Client: What is the target, and how does the starting design sit on it?

Consultant: The target is a Tox-REase-5 domain-containing protein from Herbaspirillum, possibly just one domain of it, and the design is a 72-residue helical minibinder. All structures and binding outcomes here are computational estimates, with no measurements behind them.

Target sequence: MVAGEGIEKRREEADKTKNSPLAKAEVDAAAREKCRDCPPLAGHEITKNFKEHKSWMDYQARVTGMRAGPLFLTEWKYEGREFDGFKATECLLMDAKAGYDQFFVAPNQFKYHFQREIMSDMVEKARKQHEVALPRPPVQLRWYFQEPLSFQYMAPLIAQISPTIQTIHLP

Starting design: MTDADLESLLQFADDFLRDPDGFREYRAQRADDIEEALERAFARLRRKYTPATVRRMERERARVIRLLREAA

In silico complex, binder last:
Amino acid sequence: MVAGEGIEKRREEADKTKNSPLAKAEVDAAAREKCRDCPPLAGHEITKNFKEHKSWMDYQARVTGMRAGPLFLTEWKYEGREFDGFKATECLLMDAKAGYDQFFVAPNQFKYHFQREIMSDMVEKARKQHEVALPRPPVQLRWYFQEPLSFQYMAPLIAQISPTIQTIHLP
Amino acid sequence: MTDADLESLLQFADDFLRDPDGFREYRAQRADDIEEALERAFARLRRKYTPATVRRMERERARVIRLLREAA
């Protein structure tokens, strides 16, 4: 968190003096520098509303740390792409997957062949996210998987896009 | 979407309608993903099958979606 830490220190000191024109100029300069160091900061939150609560929503909120409630999630939009979350301190764009092991009867074996296409759509999502997750470093892209079979299936496929995309099995 | 994907989706729909309770996790967690796959499949079916066959398949799709949503 090198670039983010430097900017936060300057922001903290600016807060102590923000009643002066010079302090405002320093805060503005720090914000511009932070965006140059971590371009996804120029993105913005989007709210996704749902009619019913699902347990995968709890997983997404937990691993991304984004604000959430029983019927809504907060996600991140950057450069025309959506991410389940963004963690500024690490310049980290995130995606979170839960509830997909039910598609498998065994490692790499689907209950129904069409479920492969659903998982393939996730790989394409990761590819499109990777295209805008620049520069690397400091920008990181991480996909969290709650369950082992979906992780085991997806991790090598995402690695074929780029080894810089992190994939983590995190229950 | 390949023909194998389509055949698999149609088989899923048949199996699901025979025993919806056997598919509780799909109903609880990922109904939206299944609905999306069915929509894409039926967009292709309209070009491939007779109108009578398509109408039957659309009625089956509507039943599957309704039951998936009842568990969600």

The binder's first two helices lie against the target. Binder L9, F12, I34 and A37 gather around target F114, while binder F12, D15 and F23 meet target Y112. Near the N-terminus, binder D5 reaches target H113 and R116. Along helix 2, binder E25 and Y26 touch target Q102, R30 lies against target W56, Y100 and F103, and R40 forms salt bridges with target E117 and D121. Each variant is compared with the parent, meaning the best design up to that point.

Client: What does L9->V do in helix 1?

Consultant: It is predicted to be helpful. Binder L9 rests against target F114, and the shorter valine keeps that hydrophobic contact. Elsewhere, binder S8 loses a hydrogen bond to the backbone of target H113, and binder R40 loses its salt bridge to target E117. A smaller side chain may fit the ring more comfortably, but the contacts do not account for the gain. The V9 variant becomes the parent.

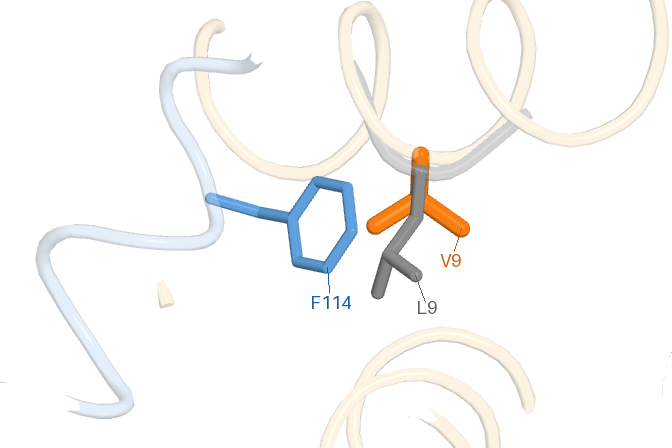
L9->V beside target F114, with the old side chain in gray, the new one in orange and target residues in blue. These views use one predicted model apiece and draw its polar contacts as dashes; the text goes by what most predictions agree on, which may be fewer bonds.

Client: And F23->V, in helix 2?

Consultant: The calculation strongly disfavors it. Binder F23 lies against the ring of target Y112, and with valine the binder has no reliably predicted placement. Valine is still hydrophobic, but it probably lacks the reach and broad face needed to cover a tyrosine. F23 stays.

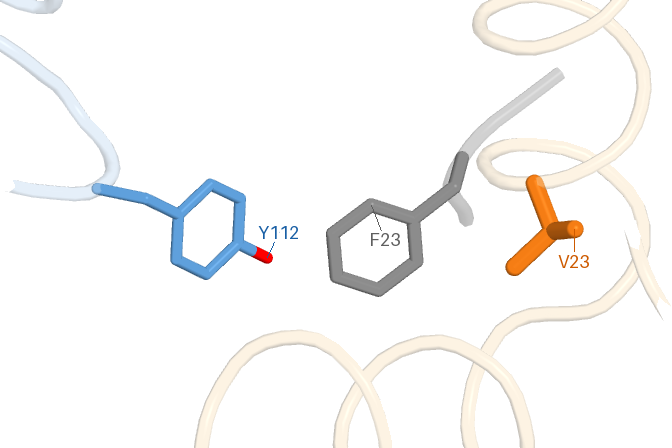
F23->V near target Y112.

Client: How does D15->G fare?

Consultant: The modelled interaction gets much weaker. Binder D15 both touches target Y112 and hydrogen-bonds to it, and the glycine variant gives no trustworthy model of the complex. Glycine removes the carboxylate and also tends to loosen a helix, so either could be responsible. The parent keeps D15.

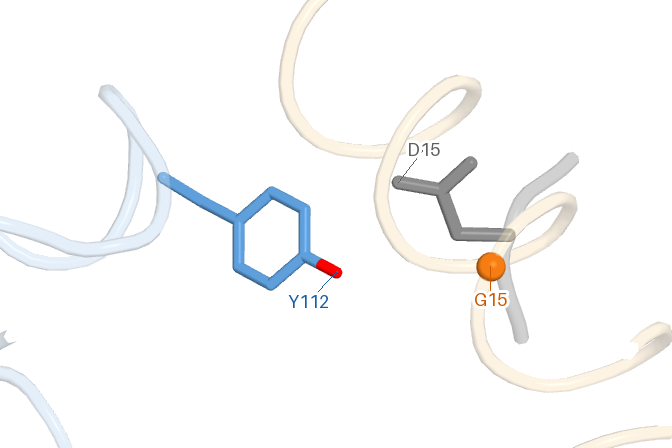
D15->G near target Y112.

Client: What about reversing a charge with D5->R?

Consultant: That is expected to reduce affinity. In this parent, binder D5 hydrogen-bonds to target H113 and touches F114, but sits close to the like-charged E117. Arginine turns that repulsion into a salt bridge and still touches F114, yet gives up the bond to H113. The lost bond may be worth more than the new charge pair. The mutation is dropped.

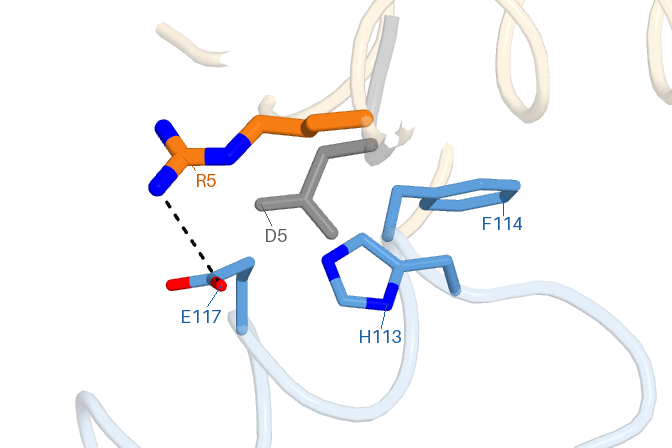
D5->R with target H113, F114 and E117.

Client: And the opposite reversal, R30->D, in helix 2?

Consultant: The predicted effect is strongly negative. Binder R30 stretches along target W56, Y100 and F103, hydrogen-bonding to Y100 and to the backbone of A98. Aspartate keeps only a hydrogen bond to Y100, and the binder shifts. Binder D5 moves from target F114 toward H113 and binder S8 picks up target Y112, while binder E25 and Q29 lose their holds on target Q102 and S55. Arginine's long chain and flat, positive tip suit an aromatic pocket, which a short acid presumably cannot fill. R30 remains.

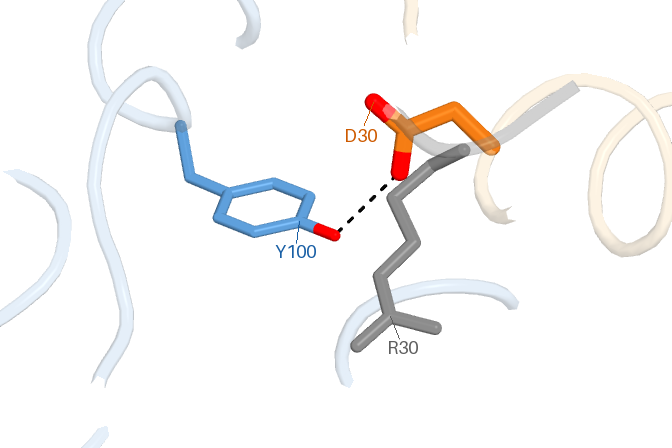
R30->D beside target Y100, with the parent laid onto the variant's pose.

Client: What happens with F23->V and Y26->T together?

Consultant: The pair is predicted to be very harmful. In the parent, binder F23 covers target Y112, while binder Y26 lies against target Q102 and Q115, bonding to Q115 and, through its backbone, to Q102. The variant has no dependable docking position. Since F23->V does that alone, this says little about the threonine. The parent is unchanged.

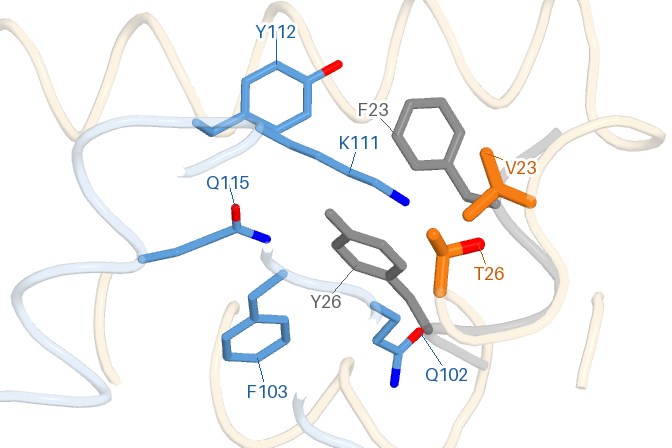
F23->V and Y26->T with target Q102, F103, K111, Y112 and Q115, the variant laid onto the parent's pose.

Client: Then what does Y26->T do by itself?

Consultant: The modelled interaction gets stronger. Binder T26 gives up the tyrosine's packing and its bond to target Q115, but keeps the backbone hydrogen bond to target Q102 and adds a side-chain bond to that residue. A small hydroxyl-bearing side chain seems to suit this glutamine better than a large ring does. Binder E25 now sits near the like-charged target E147, which does not cancel the gain. T26 joins V9 in the parent, and the preceding variant's loss most likely comes from F23->V.

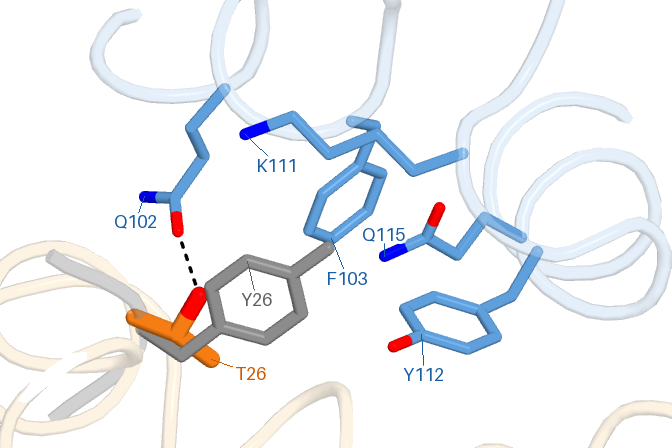
Y26->T with target Q102, F103, K111, Y112 and Q115.

Client: Back at position 9, what about V9->N?

Consultant: It is expected to reduce affinity sharply. Binder V9 sits against target F114, and with asparagine no convincing bound arrangement emerges. The two are similar in size, but an amide needs hydrogen-bond partners that a phenyl ring hardly supplies. Taken with leucine and valine, this suggests the position needs a nonpolar side chain. V9 is retained.

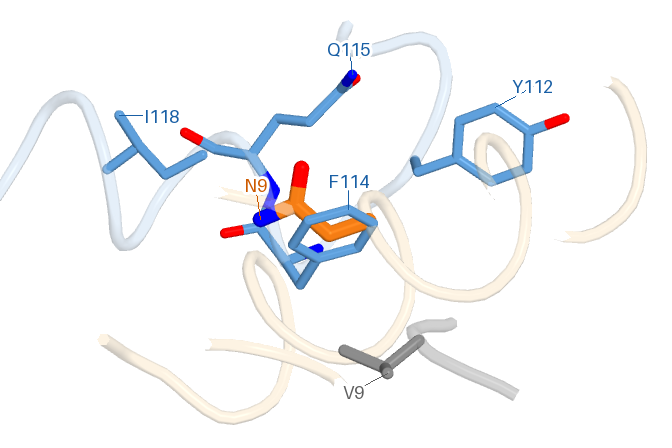
V9->N with target Y112, F114, Q115 and I118, the variant laid onto the parent's pose.

Client: How does D15->I turn out?

Consultant: It is heavily disfavored by the calculation, and the binder's position becomes uncertain. Isoleucine offers bulk for packing against target Y112 but cannot make the aspartate's hydrogen bond. Glycine and isoleucine both lack that polar group, so it is probably what matters, although neither is ideal in a helix. The parent keeps D15.

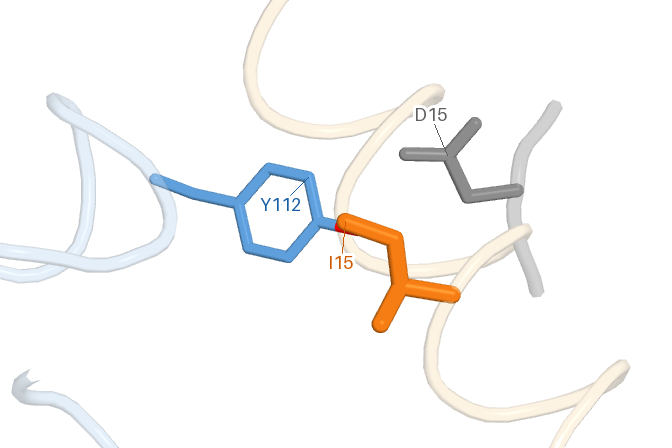
D15->I near target Y112, with the variant laid onto the parent's pose.

Client: And its neighbor, with F16->A?

Consultant: The predicted effect is large and negative. Neither binder F16 nor the alanine makes a lasting contact with the target, so the interface does not explain it. The ring may brace the binder's own helices and hold the contacting residues in place. F16 stays.

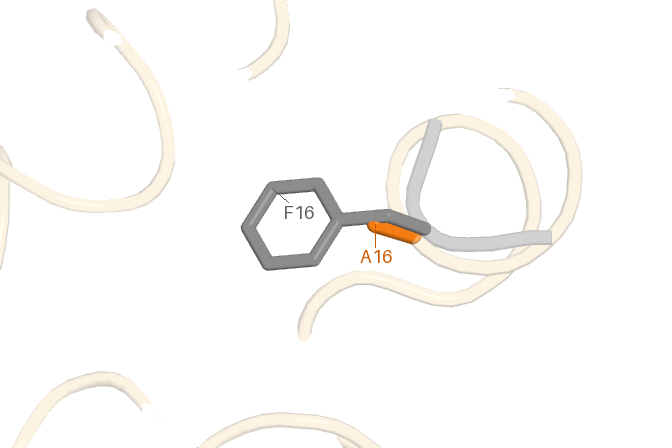
F16->A, with no target residue close enough to be drawn.

Client: What comes of E25->K in helix 2?

Consultant: The modelled interaction weakens greatly. Binder E25 rests against target Q102 and lies near target E147, so on charge alone lysine would seem a good match. Yet the variant cannot be placed on the target with any confidence. The contacts leave the cause open, though losing the fit against Q102 or upsetting the binder's own charge pairs could contribute. E25 is kept.

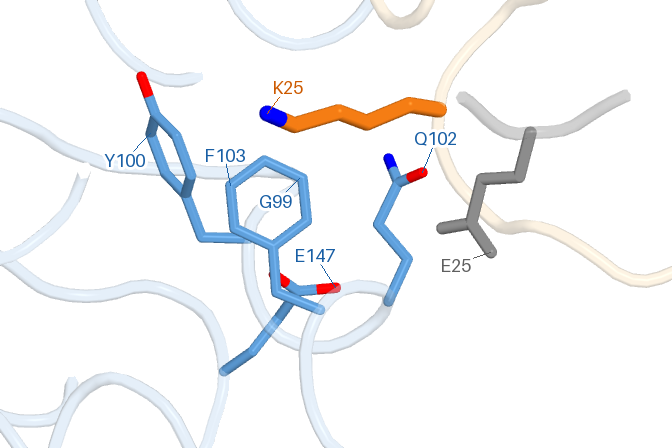
E25->K with target G99, Y100, Q102, F103 and E147, the variant laid onto the parent's pose.

Client: Further along that helix, what about E39->N?

Consultant: It is predicted to be harmless, with no real gain. Neither side chain at binder position 39 engages the target consistently, which fits the indifference to losing this charge. A backbone hydrogen bond appears between binder E25 and target Q102 without changing the outcome. The mutation is not carried forward.

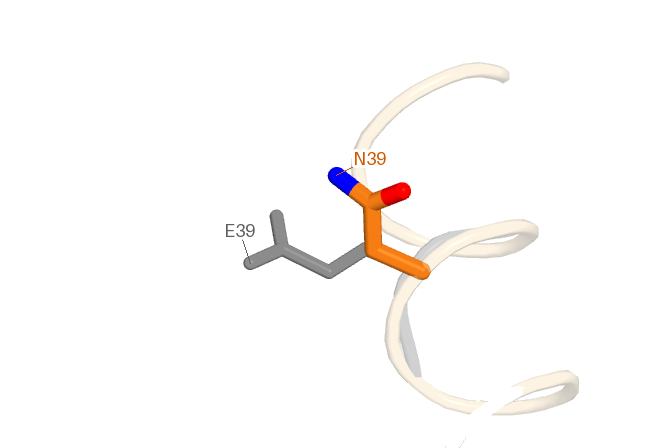
E39->N, with no target residue close enough to be drawn.

Client: What about R47->E in helix 2 together with E58->D in helix 3?

Consultant: Together they are expected to enhance affinity. Neither binder position has a stable contact with the target before or after, so direct contacts offer no explanation. The pair makes the binder more negative and might alter long-range electrostatics or how its helices settle. Neither mutation is tested alone, so the credit cannot be divided. Both enter the parent.

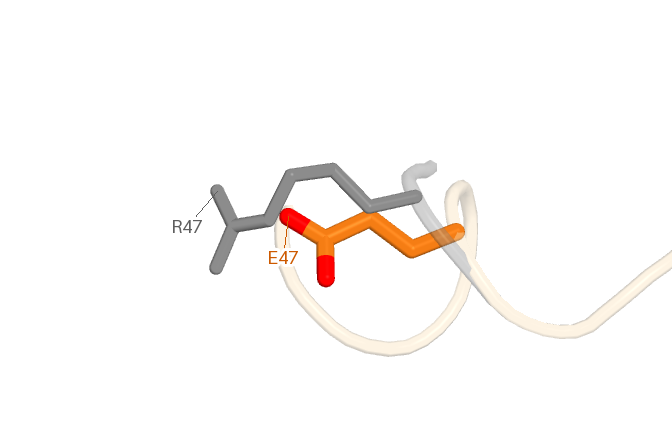
R47->E, with no target residue close enough to be drawn.

Client: What does Q11->A do in helix 1?

Consultant: The predicted effect is about neutral. Binder Q11 only grazes target Y112, and alanine does the same, so the amide appears to contribute little. The parent keeps Q11.

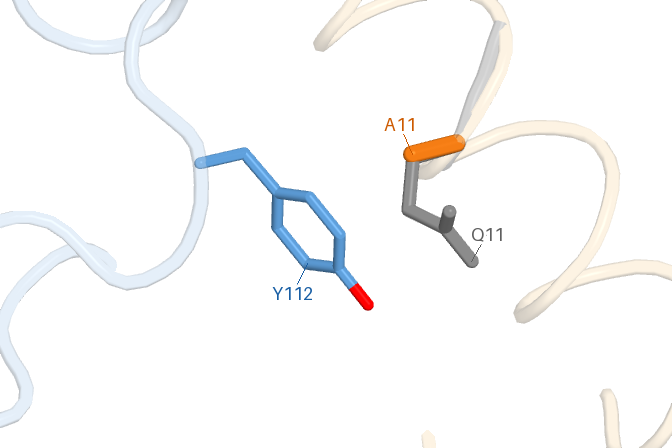
Q11->A near target Y112.

Client: How does D5->R fare on the present parent?

Consultant: Here it is predicted to be very harmful, more so than before. Binder D5 now has a salt bridge to target R116 as well as its hydrogen bond to H113. Arginine loses both and merely lies against target F114 and E117, with no salt bridge in return. Binder M1, S8 and R30 also lose their packing against target E117, Y112 and F103, respectively, though binder R27 gains a backbone bond to target K54. Both attempts lose the H113 bond, and the forfeited R116 pairing may explain the larger cost this time. D5 stays.

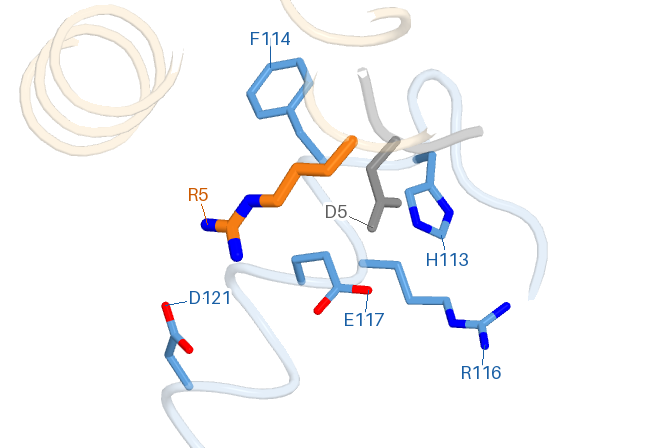
D5->R with target H113, F114, R116, E117 and D121.

Client: And A37->L with A41->L, in helix 2?

Consultant: The calculation disfavors the pair. Binder A37 already touches target F114 and I118, and leucine there extends to E117. Binder L41 reaches target F114, which A41 does not, and binder L38 joins it, while binder M1 loses contact with target E117. Despite the added packing, the bulk may crowd an already fitted patch or put nonpolar atoms against a charge. Neither leucine can be blamed individually, and both alanines remain.

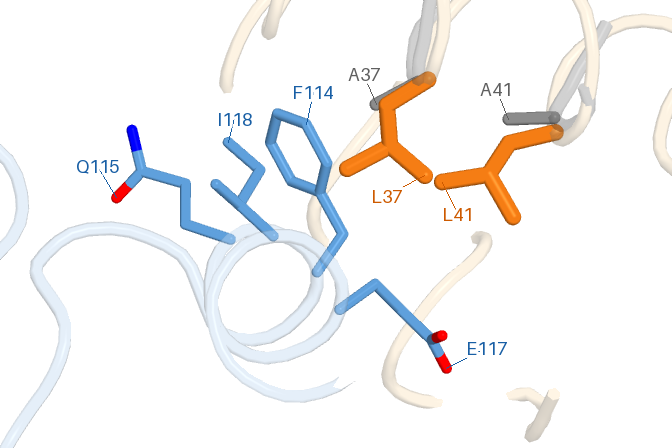
A37->L and A41->L with target F114, Q115, E117 and I118.

Client: Which design comes out best overall?

Consultant: The one carrying L9->V, Y26->T, R47->E and E58->D. Its modelled interaction is much stronger than the starting design's, and its interface is predicted with confidence.

Final design: MTDADLESVLQFADDFLRDPDGFRETRAQRADDIEEALERAFARLREKYTPATVRRMDRERARVIRLLREAA

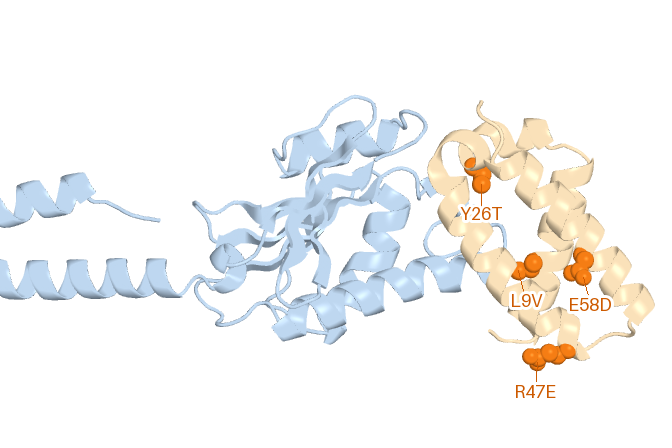
The whole final complex, with the target in pale blue, the binder in pale orange and side chains that differ from the start as orange spheres.

Client: So what does this target want from a binder?

Consultant: The predictions favor a close fit around its aromatic residues, supported by well-placed polar bonds. Target F114 is surrounded by nonpolar binder residues V9, F12, I34 and A37, with valine preferred to leucine at position 9. Target Y112 is best served by a large ring at binder position 23 and a hydrogen-bonding aspartate at 15. The pocket of target W56, Y100 and F103 suits a long arginine at binder position 30. Target Q102 favors a small hydrogen-bonding threonine at 26, with glutamate kept at 25, and target H113 and R116 favor aspartate at 5.

Away from the interface, the predictions favor keeping binder F16 and taking E47 and D58 as a pair, while positions 11 and 39 tolerate the substitutions tried. They argue against a polar side chain at 9, shrinking 23 or 30, removing the carboxylate at 15, and adding leucines at 37 and 41 together. They also argue against making 5 or 25 positive, even though each sits near a target glutamate.